The target is a response regulator from Microvirga massiliensis, possibly just one domain of it: MKPICSRSAFLVAEDDEMLCEMISLFLTKLKYEVIITARGEEALSILEYGEDIAGLYTDIHLGGRVDGWELGAAFHNRWPARPIVYASSRAQSLERVAPTGLFLQKPFALARLTAALMALQADLHLESA

The starting binder is a 79-residue minibinder: QPSPEELDKLLMLAFEIGFAIAQAKEKNEIKDKDPELIKEFVDIAKNFDNPLFQEVVKAMQSGDFKEVIKAIRKLLKEM

Folding the sequences together gives this model.
């Protein structure tokens, strides 16, 4: 069961325009409303001002001062059970990956993103039961 | 006409190819990313006389991301 509204929103923080469009189209196929941001500060403001966000996809390196690690921490602090996908073209230490998070190194196959999102849906079903 | 399962397979292949294009190190080098996926899409799509599938094939072969995204959006509308 969806929590408060009839649509679940997924926040996409990605400054690569082409990848952002593909992720957004795929999430739309999965019936999510998609909120797109290219800058970490904008994404952080969305997380802080109270829209109900079902999941987060974030690039680690975004334009500006706020990075994907900070976004993931803010998101997890507010919604501890909700999923996070972190992405980077660089190898990263996984120590900062949230307990409900998965890291994808770019380039990643659609199958890796799909598996991450399917695990997220399974967690949502468990919460609904 | 393709079955719902055949349409879903085609759309998923298009997404896989679109993700490869979007993450390419050198833009417009589509054949270096997933030539086998493009061949698989074409092999299935050639069994149906559908202009939307042909638009996707053209876009994939051109390497133009804007045309790929446009063609995928049209497929989503028809599904």
């Amino acid at each position: 069961m969806k929590p408060i509204c009839s649509r679940s929103a997924f926040l996409v923080a990605e400054d690569d325009e082409m990848l952002c469009e593909m992720i957004s189209l795929f999430l739309t196929k999965l019936k999510y409303e998609v909120i797109i941001t290219a800058r970490g500060e904008e994404a952080l403001s969305i997380l802080e001002y109270g829209e109900d966000i079902a999941g987060l996809y974030t690039d680690i390196h975004l334009g500006g001062r706020v990075d994907g690690w900070e976004l993931g921490a803010a998101f997890h602090n507010r919604w501890p059970a909700r999923p996070i996908v972190y992405a980077s073209s660089r190898a990263q230490s996984l120590e900062r990956v949230a307990p409900t998070g998965l890291f994808l190194q770019k380039p990643f196959a659609l199958a890796r993103l799909t598996a991450a999102l399917m695990a997220l849906q399974a967690d949502l079903h468990l919460e609904s039961a | 006409q393709p079955s719902p399962e055949e349409l879903d397979k085609l759309l998923m292949l298009a997404f896989e190819i679109g993700f490869a294009i979007a993450q390419a190190k050198e833009k417009n080098e589509i054949k270096d990313k997933d030539p086998e996926l493009i061949k698989e899409f074409v092999d299935i799509a050639k069994n149906f006389d559908n202009p939307l599938f042909q638009e996707v094939v053209k876009a994939m072969q051109s390497g133009d991301f804007k045309e790929v995204i446009k063609a995928i959006r049209k497929l989503l509308k028809e599904m």

The site is a largely nonpolar patch of the target, made of helical residues M18, L19, E21, M22, I23, L25, F26, K29, L110 and L113 and loop residues D16, K106, P107 and F108. The binder faces it with helices 1 and 4. Every structure here, and every gain, loss or tie, is computed rather than measured. Each candidate is compared with the parent sequence, the best design up to that point.

Q: Binder F15, in helix 1, lies against target M22, L25, F26, K29 and L110. Nearby G18 grazes target M22, and loop residue K27 has no lasting contact. Is F15L/G18A/K27P predicted to bind less well than the parent sequence?

A: Yes, weaker binding is predicted. Binder A18 meets target M22, but L15 only brushes the ring's former partners, and binder F19 and I72 lose target L113 and M22, respectively. The added methyl may shift the helix, though any of the edits could contribute.

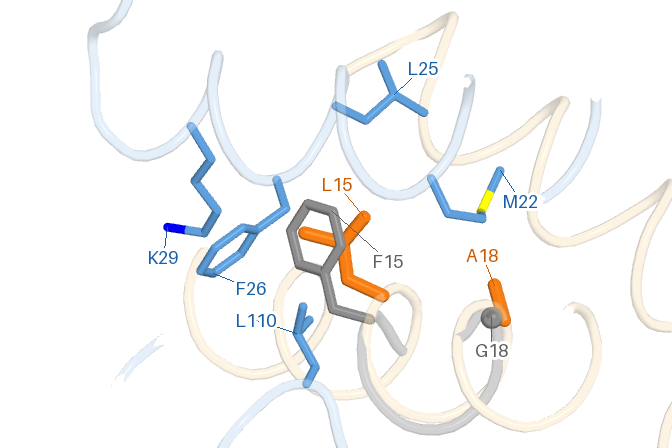
F15L and G18A beside target M22, L25, F26, K29 and L110, with old side chains gray, new ones orange and target residues blue. These views use one predicted model apiece and draw its polar contacts as dashes; the text goes by what most predictions agree on, which may be fewer bonds.

Q: In binder helix 1, L11 skims target K29 and E16 rests on target L110; in helix 4, L76 touches target L25. Is it true that L11V/E16D/L76N would leave predicted binding unaffected?

A: Yes, essentially, and the parent sequence stays. Binder V11 leans on target K29, D16 keeps target L110, and N76 gives up target L25. Binder M12 gains target L110 while A22 loses target L19, so small gains and losses may cancel.

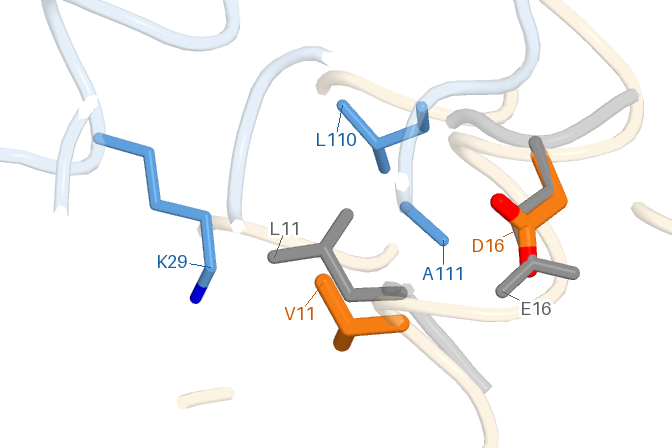
E16D and L11V with target K29, L110 and A111.

Q: Binder F19, in helix 1, nestles among target L19, M22, I23, F26, F108, L110 and L113. Binder L11 grazes target K29, and I69, in helix 4, touches target M22. Does L11F/F19E/I69R help, hurt or leave predicted binding alone?

A: It hurts badly, and the binder cannot be placed reliably. Burying a carboxylate in the phenyl ring's oily pocket is a likely cause, and arginine at 69 puts another charge on nonpolar surface.

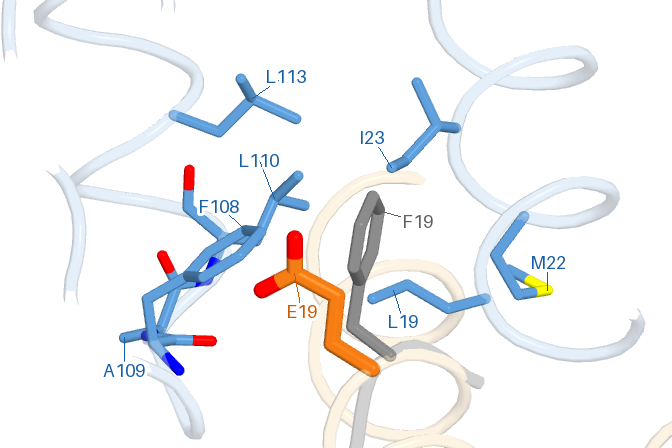
F19E laid onto the parent's pose, among target L19, M22, I23, F108, A109, L110 and L113.

Q: Binder L11 lightly touches target K29, while I72, in helix 4, sits against target M22. Would swapping the parent sequence for L11Q/I72W improve predicted binding?

A: No, it is a large setback. Binder Q11 gains a hydrogen bond to target K29, but W72 makes no lasting target contact. The indole may be too bulky for the isoleucine's space, a cost that an exposed hydrogen bond would hardly repay.

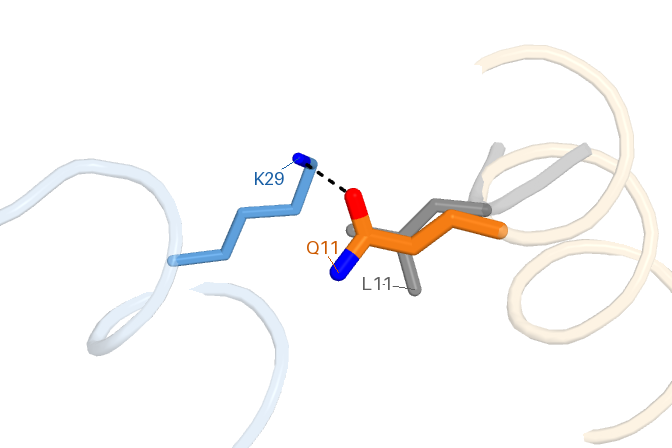
L11Q next to target K29.

Q: Binder F15 spans target M22, L25, F26, K29 and L110, and I72 meets target M22. Binder Q23, in helix 1, touches target L19 and P107 and hydrogen-bonds to the backbone of target F108. Is weaker binding expected from F15Y/Q23E/I72G?

A: Yes, much weaker binding is expected, with no dependable model of the complex. Glycine removes a side chain and tends to loosen helices, while the new hydroxyl and charge may be costly to bury. Their effects cannot be separated.

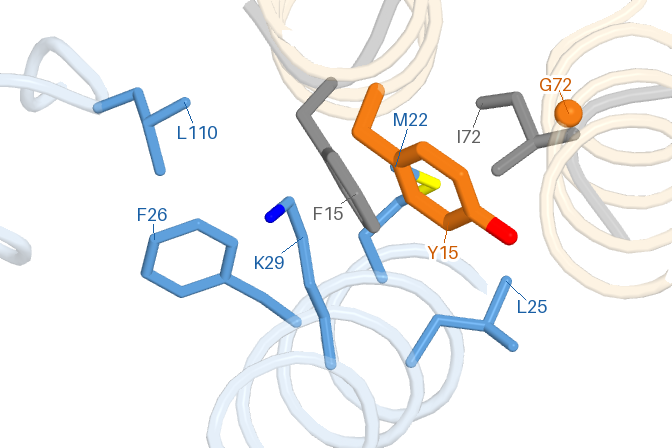
F15Y and I72G laid onto the parent's pose, near target M22, L25, F26, K29 and L110.

Q: Neither binder D8, in helix 1, nor P35, in helix 2, keeps contact with the target. Is it true that D8S/P35K would leave predicted binding unaffected?

A: No, predicted binding rises, and both edits enter the parent sequence. The new residues also stay clear of the target, yet binder K77 now reaches target L25 and the backbone of binder L76 hydrogen-bonds to target K29. The effect seems indirect; perhaps replacing a helical proline settles the fold.

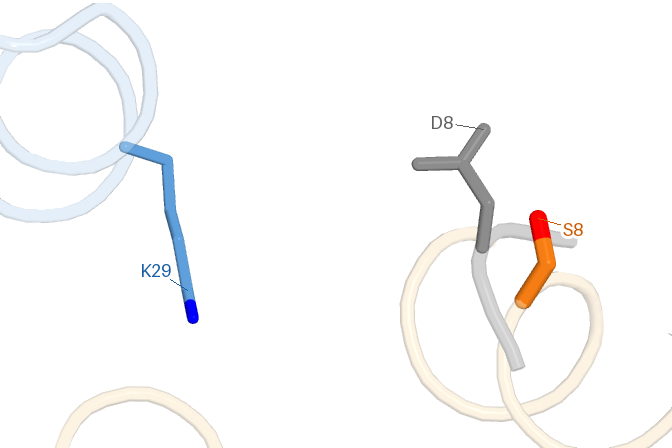
D8S shown with target K29.

Q: Binder F19 fills the nonpolar pocket, Q23 bonds to the target F108 backbone, and F65, in helix 4, brushes target M18. How does F19W/Q23Y/F65W rate for predicted binding: helpful, harmful or neutral?

A: Very harmful. Binder W19 takes over the hydrogen bond to target F108 but loses target L19, F26 and L113. Binder Y23 lies on target K106 and P107, W65 has no stable contact, and I72, R73 and L76 lose contacts too. The larger rings plausibly prop the surfaces apart.

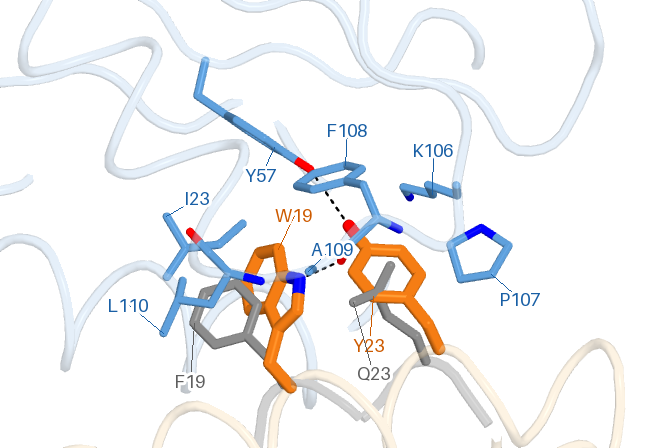
F19W and Q23Y with target I23, Y57, K106, P107, F108, A109 and L110.

Q: Binder P2, in a loop, has no lasting target contact. Binder F15 now covers target L25, F26, K29 and L110, and K77, in helix 4, touches target L25. Would moving to P2M/F15L/K77N improve predicted binding?

A: Yes, it is an improvement, and all these edits carry forward. Binder L15 keeps target F26, K29 and L110, N77 only skims target L25, and M2 stays clear. Binder F65, I69 and L76 gain target M18, E21 and L25, respectively, though the L76 backbone hydrogen bond goes. Helix 4 may seat better. F15L also appeared in a candidate predicted to be weaker, so its value may depend on its company.

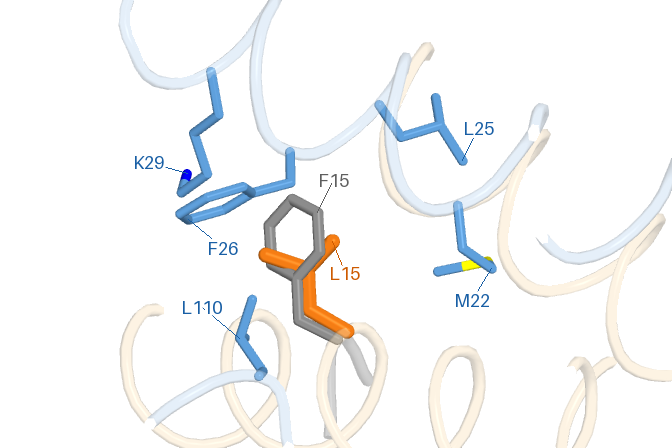
F15L beside target M22, L25, F26, K29 and L110.

Q: Binder G18 grazes target M22; in helix 4, K66 grazes target M18 and N77 target L25. Is G18M/K66R/N77Y expected to bind less well than the parent sequence?

A: Yes, far weaker binding is expected, despite new contacts. Binder M18 meets target M22, Y77 hydrogen-bonds to target E21, and K27 forms a salt bridge with target D16. However, binder R66 is out of contact, F65 loses target M18, and I69 loses target E21 and M22. Bulk in place of glycine may displace that part of helix 4.

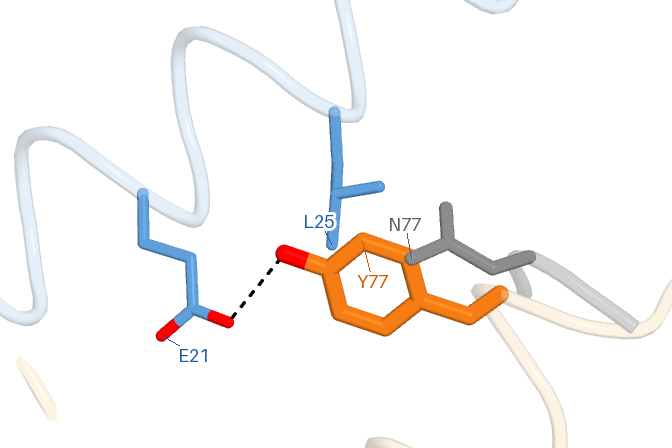
N77Y with target E21 and L25.

Q: Binder G18 skims target M22, A22 in helix 1 tucks against target M18 and L19, and loop residue G63 makes no lasting contact. Is it true that G18A/A22L/G63N would leave predicted binding unaffected?

A: No, predicted binding drops sharply. Binder A18 touches target M22, L22 keeps the alanine's partners, and N63 stays clear. But binder F19 loses target M22 and L113, and F65 loses target M18. Larger side chains at 18 and 22 probably lift the phenyl ring partway from its pocket.

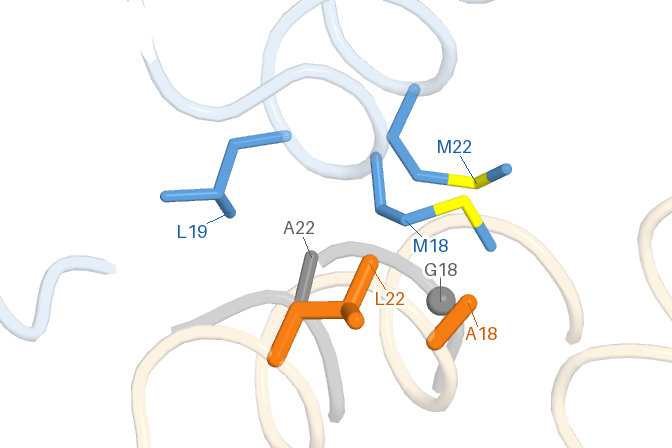
A22L and G18A against target M18, L19 and M22.

Q: Binder E29 and G63 lie in loops, neither with a stable target contact. Does E29K/G63N help, hurt or leave predicted binding alone?

A: It is neutral, so the parent sequence stands. Both positions remain off the interface, and binder K27 gains target M18 as F65 loses it. This suggests that the previous candidate suffered from its helix 1 edits rather than from G63N.

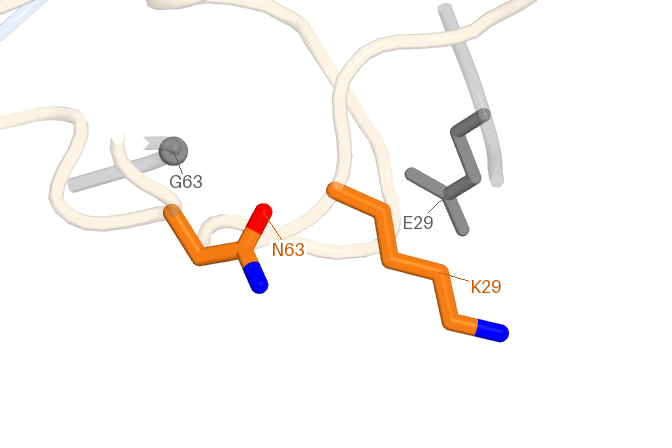
E29K and G63N, with the old binder laid onto the new pose and no target residue close enough to draw.

Q: Binder Q23 touches target L19 and P107 and bonds to the target F108 backbone. Binder F65 rests on target M18, and L76 on target L25. Would trading the parent sequence for Q23I/F65T/L76N improve predicted binding?

A: No, it is a lateral change and is not kept. Binder I23 lacks the hydrogen bond but lies against target L19, K106, P107 and F108, so nonpolar contact may compensate. Binder N76 keeps target L25, T65 lets go of target M18, and L15 loses target F26 and L110.

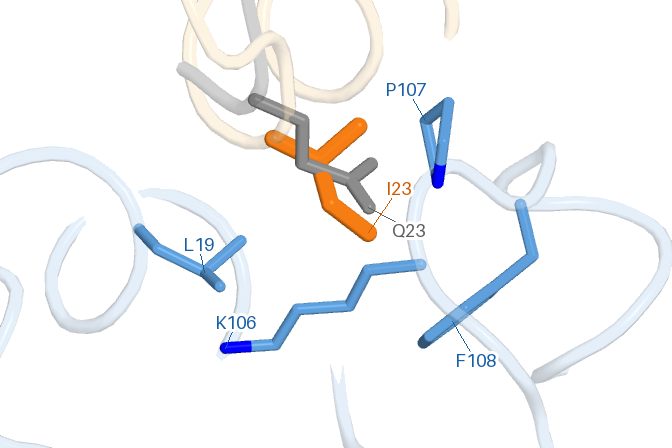
Q23I with target L19, K106, P107 and F108.

Q: Binder F65 touches target M18, and I69 reaches target M18, E21 and M22. Is weaker binding predicted for F65L/I69V?

A: Yes, much weaker binding is predicted. Binder L65 loses contact, V69 keeps only target M18, and binder F19 and L15 lose target M22 and L110, respectively. Since the previous candidate tolerated losing the contact at 65, the shorter reach of valine is the likelier cause.

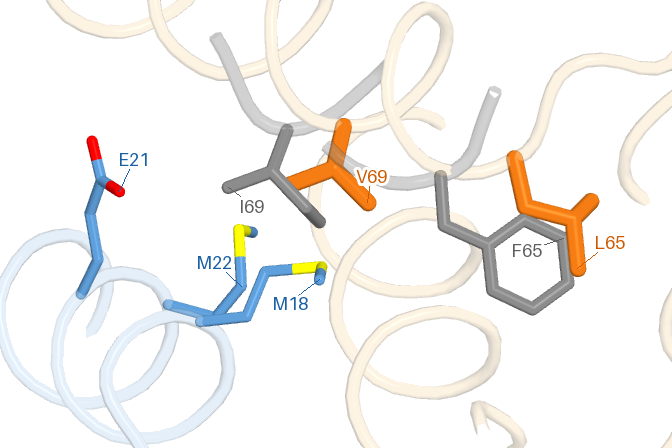
I69V and F65L near target M18, E21 and M22.

Q: Binder E16 leans on target L110, and A22 on target M18 and L19. Is it true that E16I/A22S would leave predicted binding unaffected?

A: No, predicted binding falls steeply, and no trustworthy pose emerges. Serine may bury an unpaired hydroxyl against nonpolar side chains, and branched isoleucine may fit poorly where an acid sat. Neither edit is isolated.

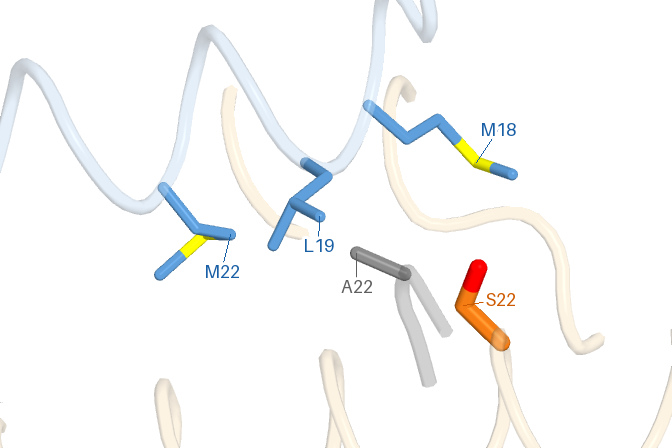
A22S laid onto the parent's pose, beside target M18, L19 and M22.

Q: Binder L15 contacts target F26, K29 and L110, Q23 bonds to the target F108 backbone, and F65 touches target M18. For predicted binding, is L15M/Q23E/F65I helpful, harmful or neutral?

A: Strongly harmful. Every edited position keeps its partners, although binder F19 loses target M22 and I69 loses target E21. The contacts hardly explain so large a drop; a charge at 23 beside nonpolar residues is one possibility.

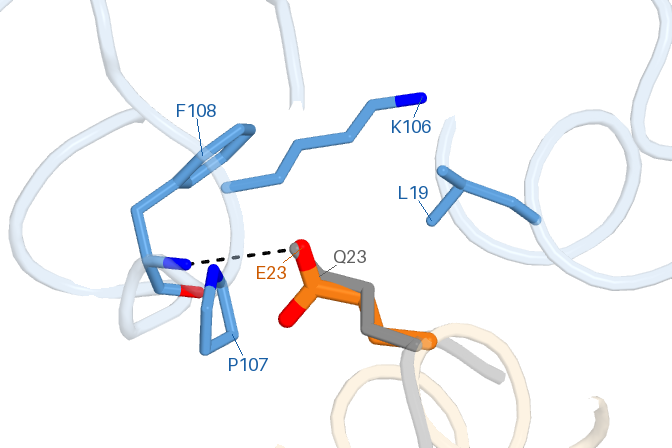
Q23E with target L19, K106, P107 and F108.

Q: Binder Q23 meets target L19, P107 and the F108 backbone, while binder F65 rests on target M18 and K66 brushes it. Would swapping in Q23N/F65M/K66M improve predicted binding?

A: No, it is a major setback. Binder N23 preserves the glutamine's contacts, M66 settles on target M18 as M65 eases off, and I69 loses target E21. The shorter amide might strain the fit, but the contacts offer no clear explanation.

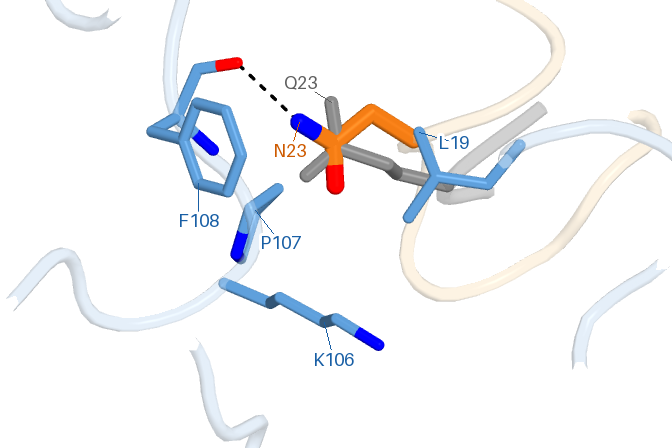
Q23N with target L19, K106, P107 and F108.

Q: Binder E16 touches target L110, F19 occupies the pocket, and A22 abuts target M18 and L19. Is E16L/F19Y/A22L predicted to bind less well than the parent sequence?

A: Yes, far weaker binding is predicted, and the binder's placement is uncertain. Tyrosine brings a hydroxyl into an oily pocket, and leucine at 22 may again crowd the interface. The part played by E16L is unknown.

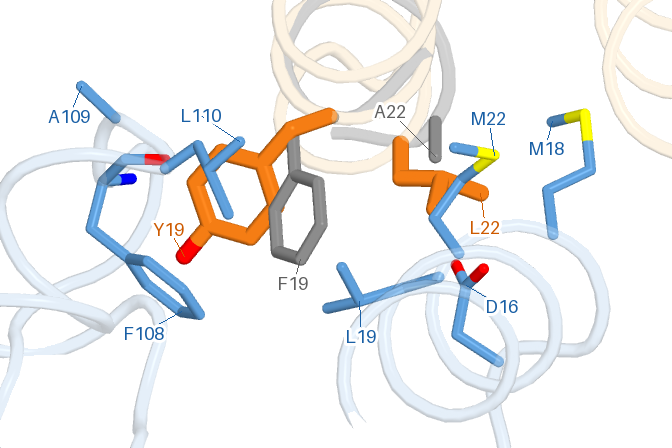
F19Y and A22L laid onto the parent's pose, with target D16, M18, L19, M22, F108, A109 and L110.

Q: Binder L15 sits against target F26, K29 and L110, K66 skims target M18, and I72 now only grazes target M22. Is it true that L15N/K66E/I72P would leave predicted binding unaffected?

A: No, predicted binding drops greatly, leaving no reliable pose. Proline probably disrupts helix 4, and asparagine is a poor match for the mostly nonpolar surface facing position 15. The charge reversal at 66 could also matter.

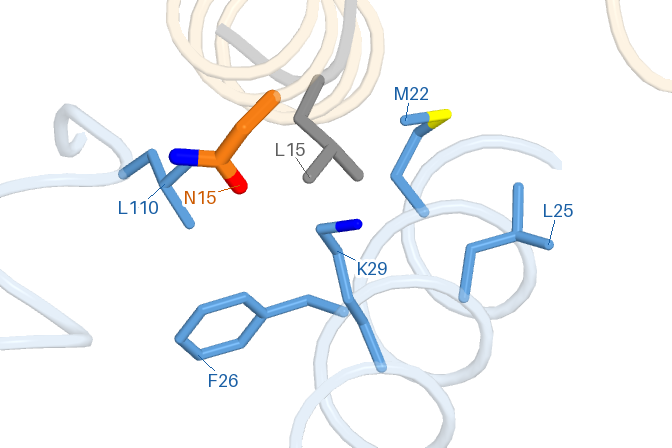
L15N laid onto the parent's pose, near target M22, L25, F26, K29 and L110.

The best design overall is the start plus P2M/D8S/F15L/P35K/K77N, with better predicted binding and a confidently modelled interface: QMSPEELSKLLMLALEIGFAIAQAKEKNEIKDKDKELIKEFVDIAKNFDNPLFQEVVKAMQSGDFKEVIKAIRKLLNEM

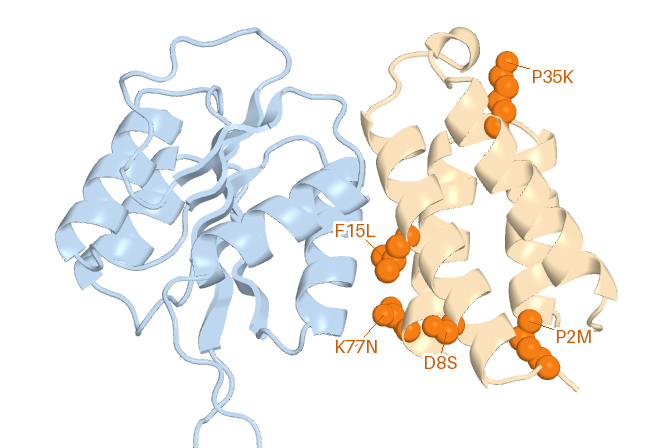
The whole final complex, with the target pale blue, the binder pale orange and side chains that differ from the start as orange spheres.

For this target, the predictions favor a close nonpolar fit centered on binder F19, in the pocket lined by target L19, M22, I23, F26, F108, L110 and L113. Around it they favor leucine or phenylalanine at binder 15, an acid at 16, and minimal side chains at G18 and A22. Binder 23 suits glutamine, which bonds to the target F108 backbone, or possibly isoleucine.

On binder helix 4, the predictions favor isoleucine at 69 and 72, near target M22, while R73 touches target L25 and forms a salt bridge with target E21. Binder F65 and L76 add contacts with target M18 and L25 but appear more replaceable.

Because the edits came in groups, these preferences are inferences. The predictions argue against charge, hydroxyls or a larger ring at binder 19, added bulk at 18 or 22, a shorter side chain at 69, and tryptophan, glycine or proline at 72. New polar contacts at the rim do not appear to repay a disturbed nonpolar center.